The target is a bacterial recombinase, with this sequence: MSKPIDMTGLAIPKQGGVKRNRAYKTRLVAFHIERVVGMGCLVCGRPAQYHHSLLYKPRREDRGYPLCSAHHTDTRDSVHQMGERKFLAEYFIPLTWARDEWNKSQRLFEEK

The starting binder is an antibody Fv, with these heavy and light chains: VH: QVQLVESGGNVVQPGRSLRLSCTASGFTFKYYWMHWVRQAPDKGLEWVAIINPNGGLIFYADSVKGRFTISRDNSKDTLYLQMNSLRAEDTAVYYCAKQDYPGGGRSSMAVWGQGTTVTVSS VL: DIQMTQSPSTLSASVGDRVTITCRASQSVYDNLAWYQQKPGKAPKLLIYKASTLQSGVPSRFSGSGSGTEFTLTISGLQPDDFATYYCQQLRSLGTFGQGTKVEIK

Predicted starting complex, target first:
């Protein structure tokens, strides 16, 4: 007698029971970066790039700031030329901002 | 012509709420930090709140924290101030003001609205 | 939390006088200071930004100086149009205003 084939076809409730594997984390990071960049530059509102925070070794995908090219790299007023701590202080950006937006991205992603 | 126009000022009892609006024209609103500044009768200017272009950075004066909420709708070129739990000391003319440069919270304000009057009185 | 203190609170002067208004910050604001003029019933008008830079359209009799914690607005040759209230604003941290200086006739 041939065997029942597939135990993997069992109901996979899409609700909070979904496994948080590597593919899930990759999609979450992509959602976060797209959401944050889509906000526009924190300083001037122009189209943003994703600046990975320089405060972490190794760098973290879940810690970043939306900054236009001028404020990211290209000018004396950029985060790369001022240094990140000085830049954040200059524009009143809390050290917790990137973490708080990551936490918000996680909540929004789970609601999908 | 660069212009800001406030509205929504009214006479209300203590403990009530009001929402102020500030409509912008003549510039690309979404690129600028925006402020609320108030002035009580016969008193000086008091800074109230600031919001950055994308809405991700918001700051308040201590006197209004927890009661007032600044917001913006960049699709409508409009700035808002939601004022809850109003007190007599919130009685003032409320101005919105545009920061002069798109790139910084350290810039002065050359463009102001005409103001809208809020009176909180029993 | 940066407090701004202006002096004097009120100043009596005549047309033609040289008038000096002082603003002091509780901690350094570098050159992040603006001066405004206000007349009754009107919105403030920007005069000076970055401590010493004259706003476009403002008469050259207005000048600003200072840095750090001490700043001065000077009106050289006071005109009838200059009787108003003047405010400084620090722009390093959240934009606090001084309490104002009223410039009156005589």

The site consists mostly of two target segments, Met39 to Arg46 and Ala89 to Pro94, with Trp97 on a nearby helix. The first offers exposed backbone and the hydrophobic Leu42 and Val43, while the second presents the acidic Glu90 and the aromatic Tyr91 and Phe92. Numbering runs sequentially along each chain and follows no antibody convention. All structures and binding effects described here are inferred by computation, not measured.

In the starting model, heavy Tyr31 lies against target Gly45 and Arg46, and heavy Trp33, Asn52 and Asn54 hydrogen-bond to the backbone of target Val43, Leu42 and Gly40, respectively. CDR-H2 supplies much of the packing, while heavy Arg106 of CDR-H3 pairs with target Glu90. Each round mutates the incumbent, the best design so far, and is judged against it.

Given heavy Gly103→Ser + Arg106→Lys in the first round, the model expects essentially unaltered binding, so the starting design stays. Lys106 keeps arginine's contact with target Phe92 but loses the packing and salt bridge with Glu90, and Ser103 finds no lasting partner. The salt bridge may be dispensable, although the paired mutations could mask each other.

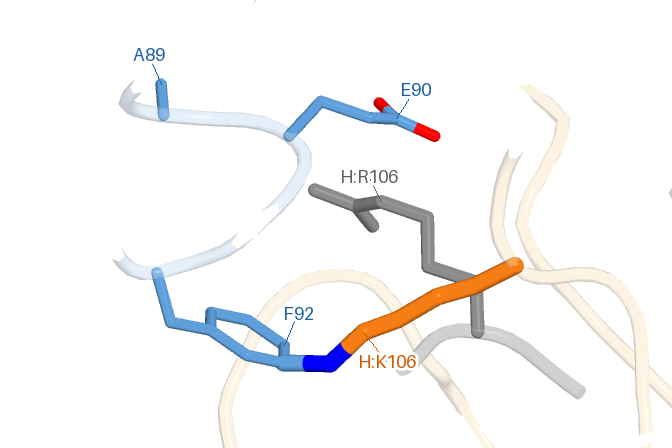
Heavy Arg106→Lys beside target Glu90 and Phe92, with the old side chain gray, the new one orange and target residues blue. Throughout, dashed lines are the polar contacts of just the one model drawn; only those that persist from model to model count as bonds in the text.

Heavy Pro53→Asp appears to impair predicted binding severely and is dropped. The proline rests against target Val43, Cys44 and Gly45, whereas the aspartate variant cannot be placed reliably. A carboxylate is probably costly to bury against this uncharged stretch, and CDR-H2 also loses proline's backbone restraint.

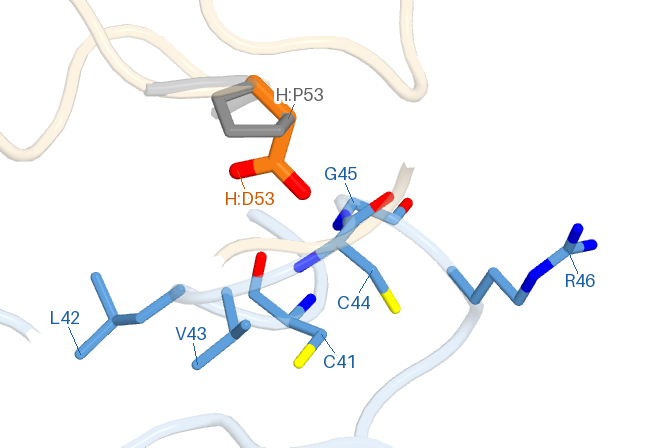
Heavy Pro53→Asp, laid onto the earlier pose, beside target Cys41 to Arg46.

When heavy Phe59→Leu is modeled, the complex is about as stable as before, and the incumbent remains. Leucine touches target Phe92 just as phenylalanine does, though heavy Leu57 slips off target Leu42. Hydrophobic bulk seems sufficient here, with or without a ring.

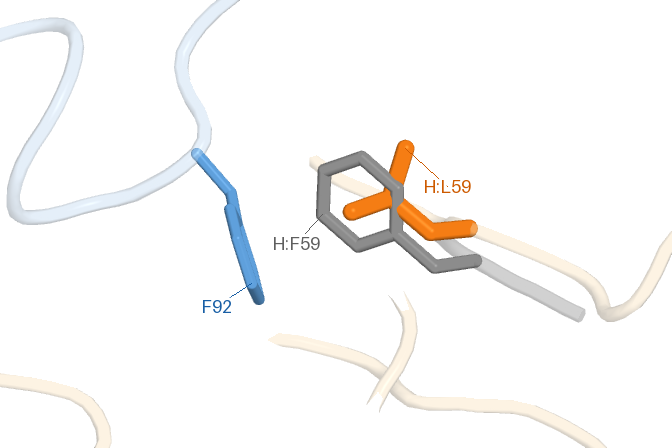
Heavy Phe59→Leu beside target Phe92.

With heavy Leu57→Glu, the binder is predicted to underperform the incumbent. Leucine nestles against target Leu42 and Ile93, and the glutamate variant has no dependable bound arrangement. The likely cause is that these nonpolar neighbors cannot compensate a charge for the water it gives up.

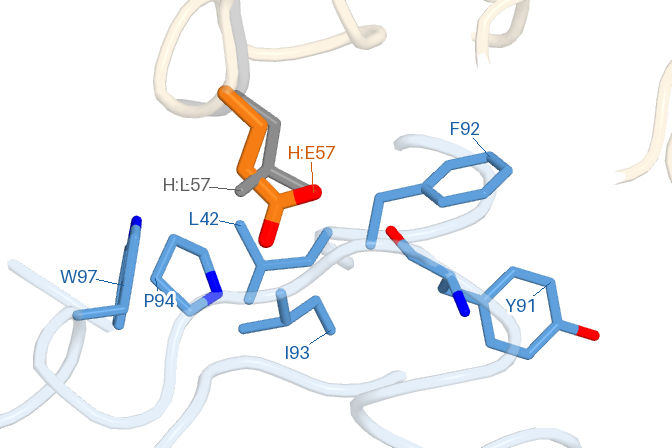
Heavy Leu57→Glu, laid onto the earlier pose, near target Leu42, Phe92 and Ile93.

All told, the heavy Gly56→Trp variant is expected to bind far more weakly and is discarded. The glycine backbone hydrogen-bonds to target Trp97, but with tryptophan the position of the binder becomes uncertain. The large ring may not fit, or the loop may need backbone angles that glycine adopts most easily.

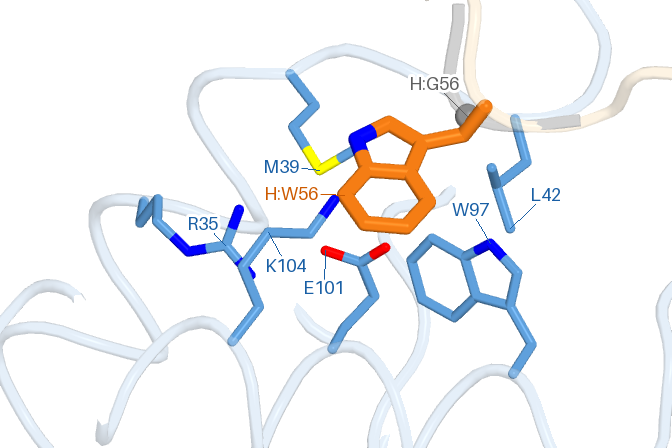
Heavy Gly56→Trp, laid onto the earlier pose, near target Met39, Leu42 and Trp97.

Given light Leu94→Ile, the model expects much the same binding, and leucine is retained. This CDR-L3 residue goes from grazing target Phe92 to resting firmly against it. A closer contact, then, does not guarantee a better design.

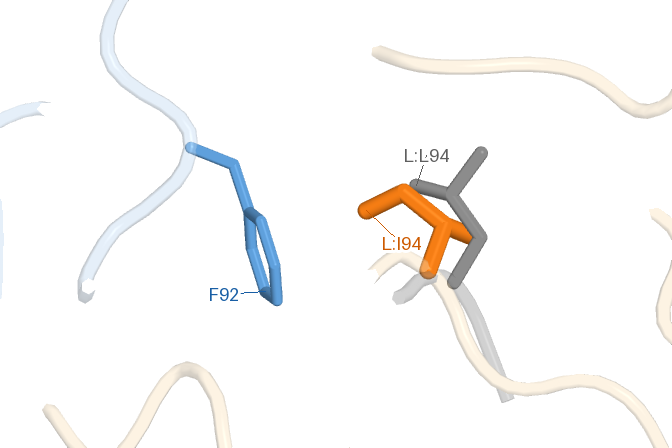
Light Leu94→Ile beside target Phe92.

Heavy Tyr101→Glu + Gly103→Pro appears to improve predicted binding greatly, and this variant becomes the incumbent. Where Gly103 only brushes target Val43, Cys44 and Tyr91, Pro103 sits against Tyr91 and Phe92. Neither residue at heavy 101 holds a steady target contact. Nearby, heavy Pro102 gains target Val43, while heavy Arg106 loses its packing and salt bridge with target Glu90.

Proline suits aromatic faces and restricts a flexible loop, which could lower the cost of ordering CDR-H3 on binding. Because the mutations arrive together, however, the credit belongs to the pair.

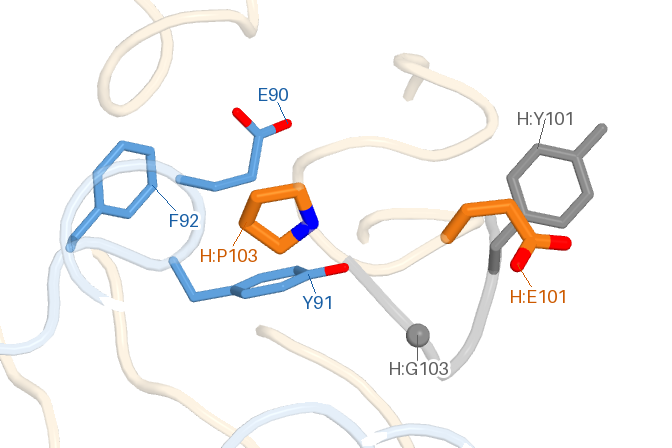
Heavy Tyr101→Glu + Gly103→Pro, with the old binder laid onto the new pose, near target Glu90, Tyr91 and Phe92.

When heavy Tyr31→Asn + Gly104→His is modeled on this new incumbent, the complex is strongly destabilized. Asn31 touches target Cys44 in place of Gly45 and Arg46, and His104 loses glycine's faint contact with target Glu90. Other contacts form, but heavy Pro53, Asn54 and Phe59 part from target Gly45, Leu42 and Phe92, respectively. This round alone cannot apportion the damage, and neither mutation is kept.

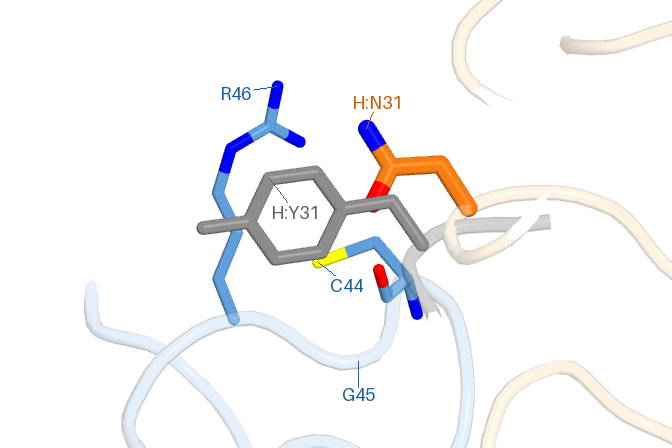
Heavy Tyr31→Asn beside target Cys44, Gly45 and Arg46.

With heavy Trp33→Tyr, the binder falls far short of the incumbent in the prediction. In the incumbent, this CDR-H1 tryptophan both hydrogen-bonds to the backbone of target Val43 and leans on Phe92. The tyrosine variant yields no trustworthy pose, perhaps because its ring and hydroxyl cannot reproduce the geometry that lets an indole do both jobs.

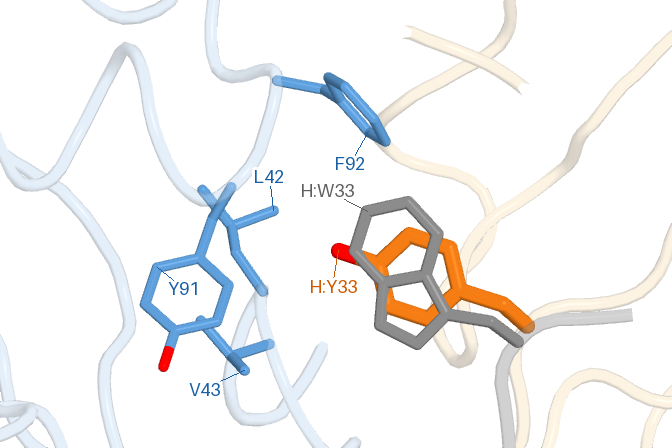
Heavy Trp33→Tyr near target Leu42, Val43, Tyr91 and Phe92.

Overall, the heavy Pro102→Thr variant is computed to bind much more weakly, so proline stays. Its packing against target Val43 gives way to a glancing contact with Tyr91, and neighboring heavy Pro103 loses target Phe92. That knock-on effect suggests Pro102 helps shape CDR-H3.

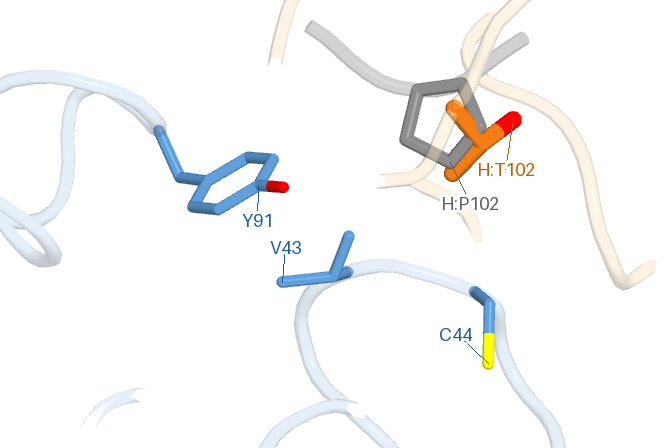
Heavy Pro102→Thr near target Val43, Cys44 and Tyr91.

Given heavy Tyr31→His, the model expects diminished binding, and the incumbent holds. The smaller ring keeps target Arg46 but loses Gly45, while heavy Pro53, Pro102 and Pro103 each shed some packing. Heavy Glu101 gains a salt bridge to target Arg46, yet this and other new contacts apparently fail to compensate.

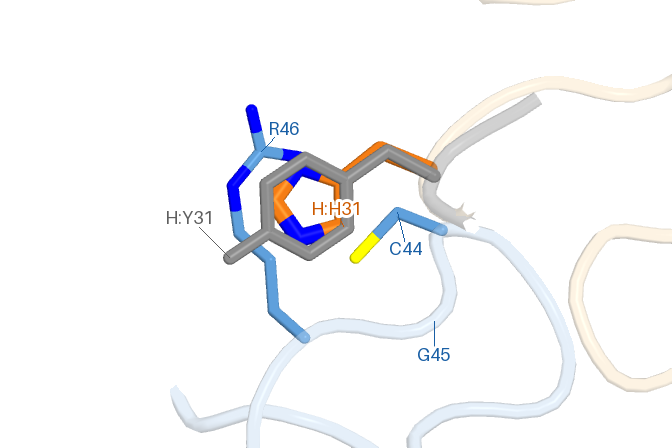
Heavy Tyr31→His beside target Cys44, Gly45 and Arg46.

Heavy Tyr31→Phe appears to weaken modeled binding sharply and is set aside. Only a hydroxyl is removed, yet the ring loses target Gly45 while retaining Arg46, and heavy Pro102 and Pro103 release target Val43 and Phe92. The hydroxyl may help seat the binder, though no specific hydrogen bond accounts for so large an effect.

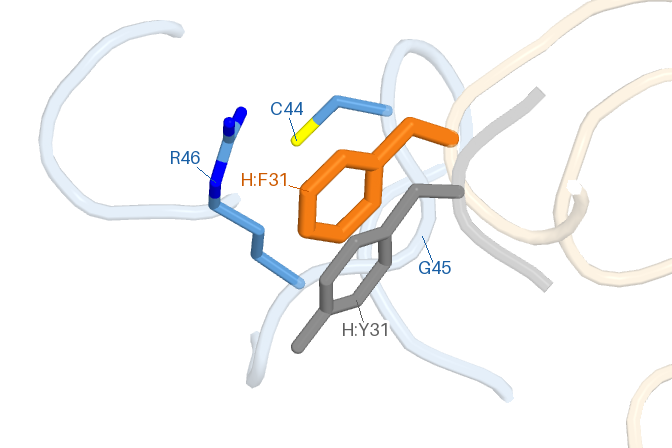
Heavy Tyr31→Phe beside target Cys44, Gly45 and Arg46.

When heavy Tyr31→Asn is modeled alone, the complex is greatly destabilized. The short amide merely skims target Cys44, Gly45 and Arg46, so polarity without a ring seems inadequate. This mutation could by itself explain the earlier loss alongside heavy Gly104→His, whose own effect remains unknown.

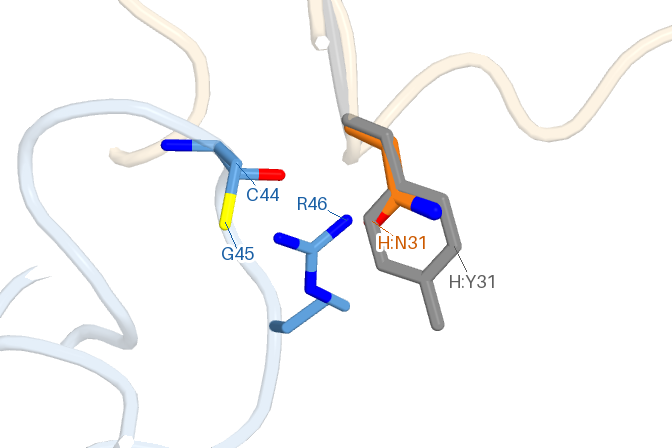
Heavy Tyr31→Asn near target Cys44, Gly45 and Arg46.

With heavy Tyr31→Leu, the binder is predicted to trail the incumbent by a wide margin. No convincing pose emerges, so there are no new contacts to interpret. A branched aliphatic group presumably cannot replace tyrosine's flat, polar-tipped ring against target Gly45 and Arg46.

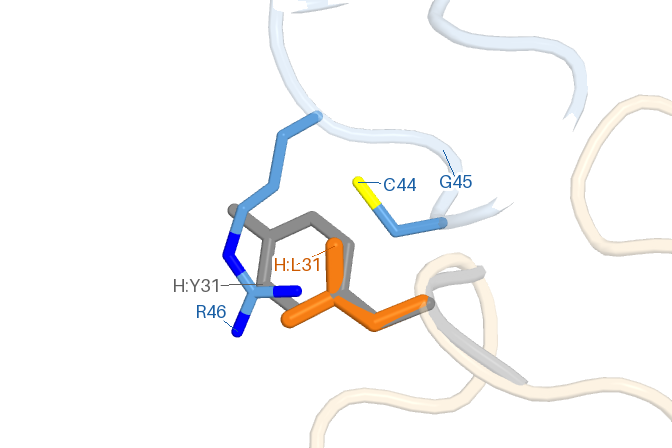
Heavy Tyr31→Leu, laid onto the earlier pose, beside target Cys44, Gly45 and Arg46.

All told, the light Ser93→Asp variant is predicted to bind more strongly and becomes the incumbent. Serine and aspartate at this CDR-L3 position both make only marginal contact with target Phe92. The contacts do not explain the gain.

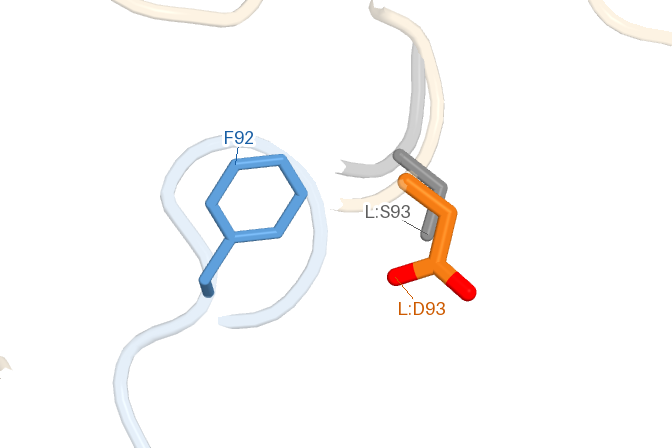
Light Ser93→Asp near target Phe92.

Given heavy Pro53→Gly + Asp100→Glu, the model expects greatly diminished binding, and the pair is rejected. Pro53 covers target Val43, Cys44 and Gly45, whereas Asp100 has no persistent target contact. The variant cannot be positioned with confidence, and although the lost proline is the likelier cause, either mutation could contribute.

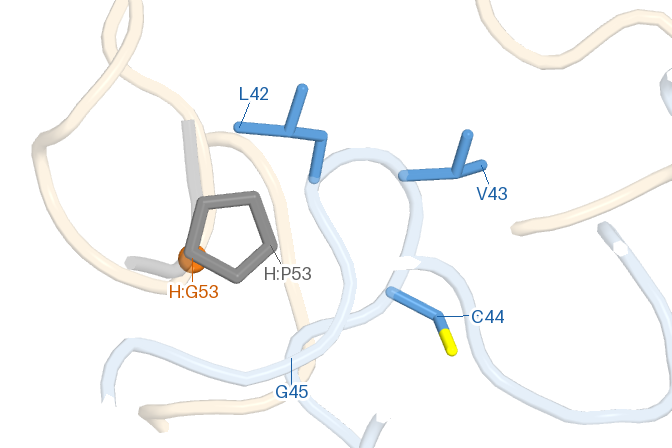
Heavy Pro53→Gly beside target Leu42, Val43, Cys44 and Gly45.

Heavy Pro53→Gly alone also appears to impair predicted binding severely. The pose is again uncertain, so removing the proline is enough to do the harm. Since glycine and aspartate both fare poorly, the common cause is probably the loss of the ring's fit and rigidity, more than an unwelcome charge.

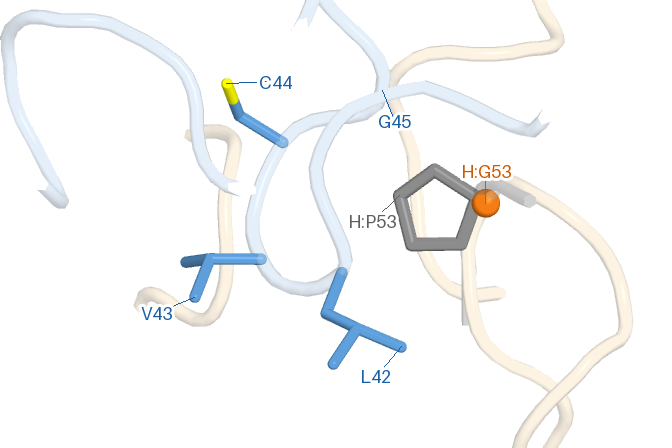
Heavy Pro53→Gly, laid onto the earlier pose, beside target Leu42 to Gly45.

When heavy Gly105→Pro is modeled, the complex is stabilized, and the mutation is carried forward. Glycine has no regular partner here, but proline settles against target Tyr91 and Phe92. Heavy Pro103 trades target Phe92 for Val43 and Cys44, and heavy Arg106 regains its salt bridge with target Glu90. In exchange, heavy Trp33 leaves target Phe92 and heavy Pro102 leaves target Val43. A stiffer CDR-H3 that spans both target segments plausibly outweighs those losses.

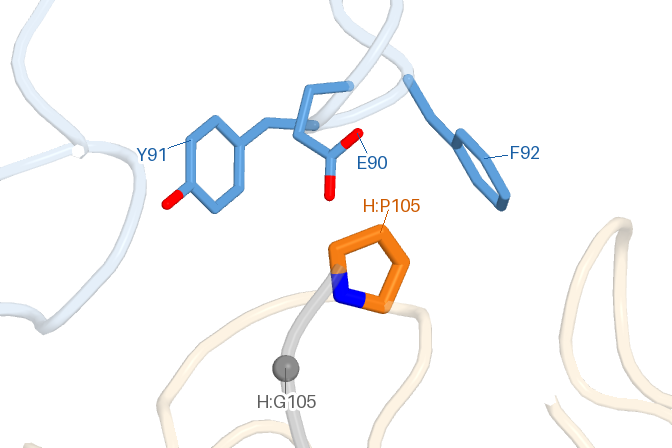
Heavy Gly105→Pro, with the old binder laid onto the new pose, near target Glu90, Tyr91 and Phe92.

The best design overall carries heavy Tyr101→Glu + Gly103→Pro + Gly105→Pro and light Ser93→Asp. It is predicted to bind far better than the start, and its interface is modeled with confidence.

Its sequences are: VH: QVQLVESGGNVVQPGRSLRLSCTASGFTFKYYWMHWVRQAPDKGLEWVAIINPNGGLIFYADSVKGRFTISRDNSKDTLYLQMNSLRAEDTAVYYCAKQDEPPGPRSSMAVWGQGTTVTVSS VL: DIQMTQSPSTLSASVGDRVTITCRASQSVYDNLAWYQQKPGKAPKLLIYKASTLQSGVPSRFSGSGSGTEFTLTISGLQPDDFATYYCQQLRDLGTFGQGTKVEIK

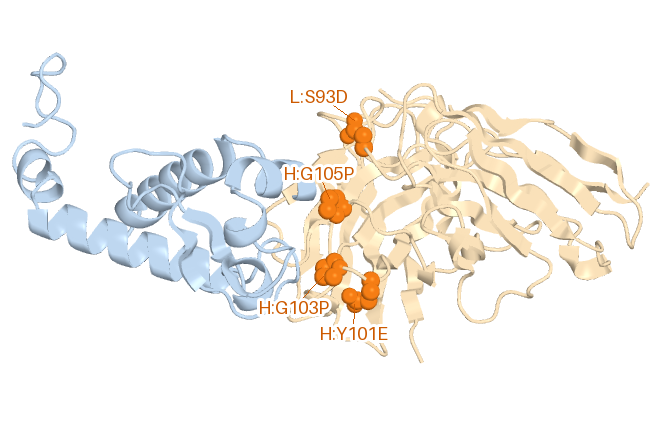
The whole final complex, with the target pale blue, the binder pale orange and side chains that differ from the start as orange spheres.

Against this target, the predictions favor a binder that grips the Met39 to Arg46 segment through both backbone hydrogen bonds and close-fitting rings. Heavy Trp33, Asn52 and Asn54 supply the bonds, although the asparagines are untested, and heavy Tyr31 and Pro53 supply the rings. Heavy 56 is best left as glycine beside target Trp97, and heavy 57 as a hydrophobic residue against target Leu42 and Ile93. Around target Phe92 there is more latitude, with phenylalanine or leucine serving at heavy 59 and leucine or isoleucine at light 94.

In CDR-H3, the predictions favor prolines at heavy 102, 103 and 105, giving a restrained loop that meets target Val43, Cys44, Tyr91 and Phe92. The benefit of heavy Pro103 is not separated from that of Glu101, aspartate at light 93 helps for unclear reasons, and the salt bridge from heavy Arg106 seems optional. The changes to avoid are bulk at heavy 56, negative charge at heavy 57, loss of proline at heavy 53 or 102, and even conservative replacement of heavy Tyr31 or Trp33.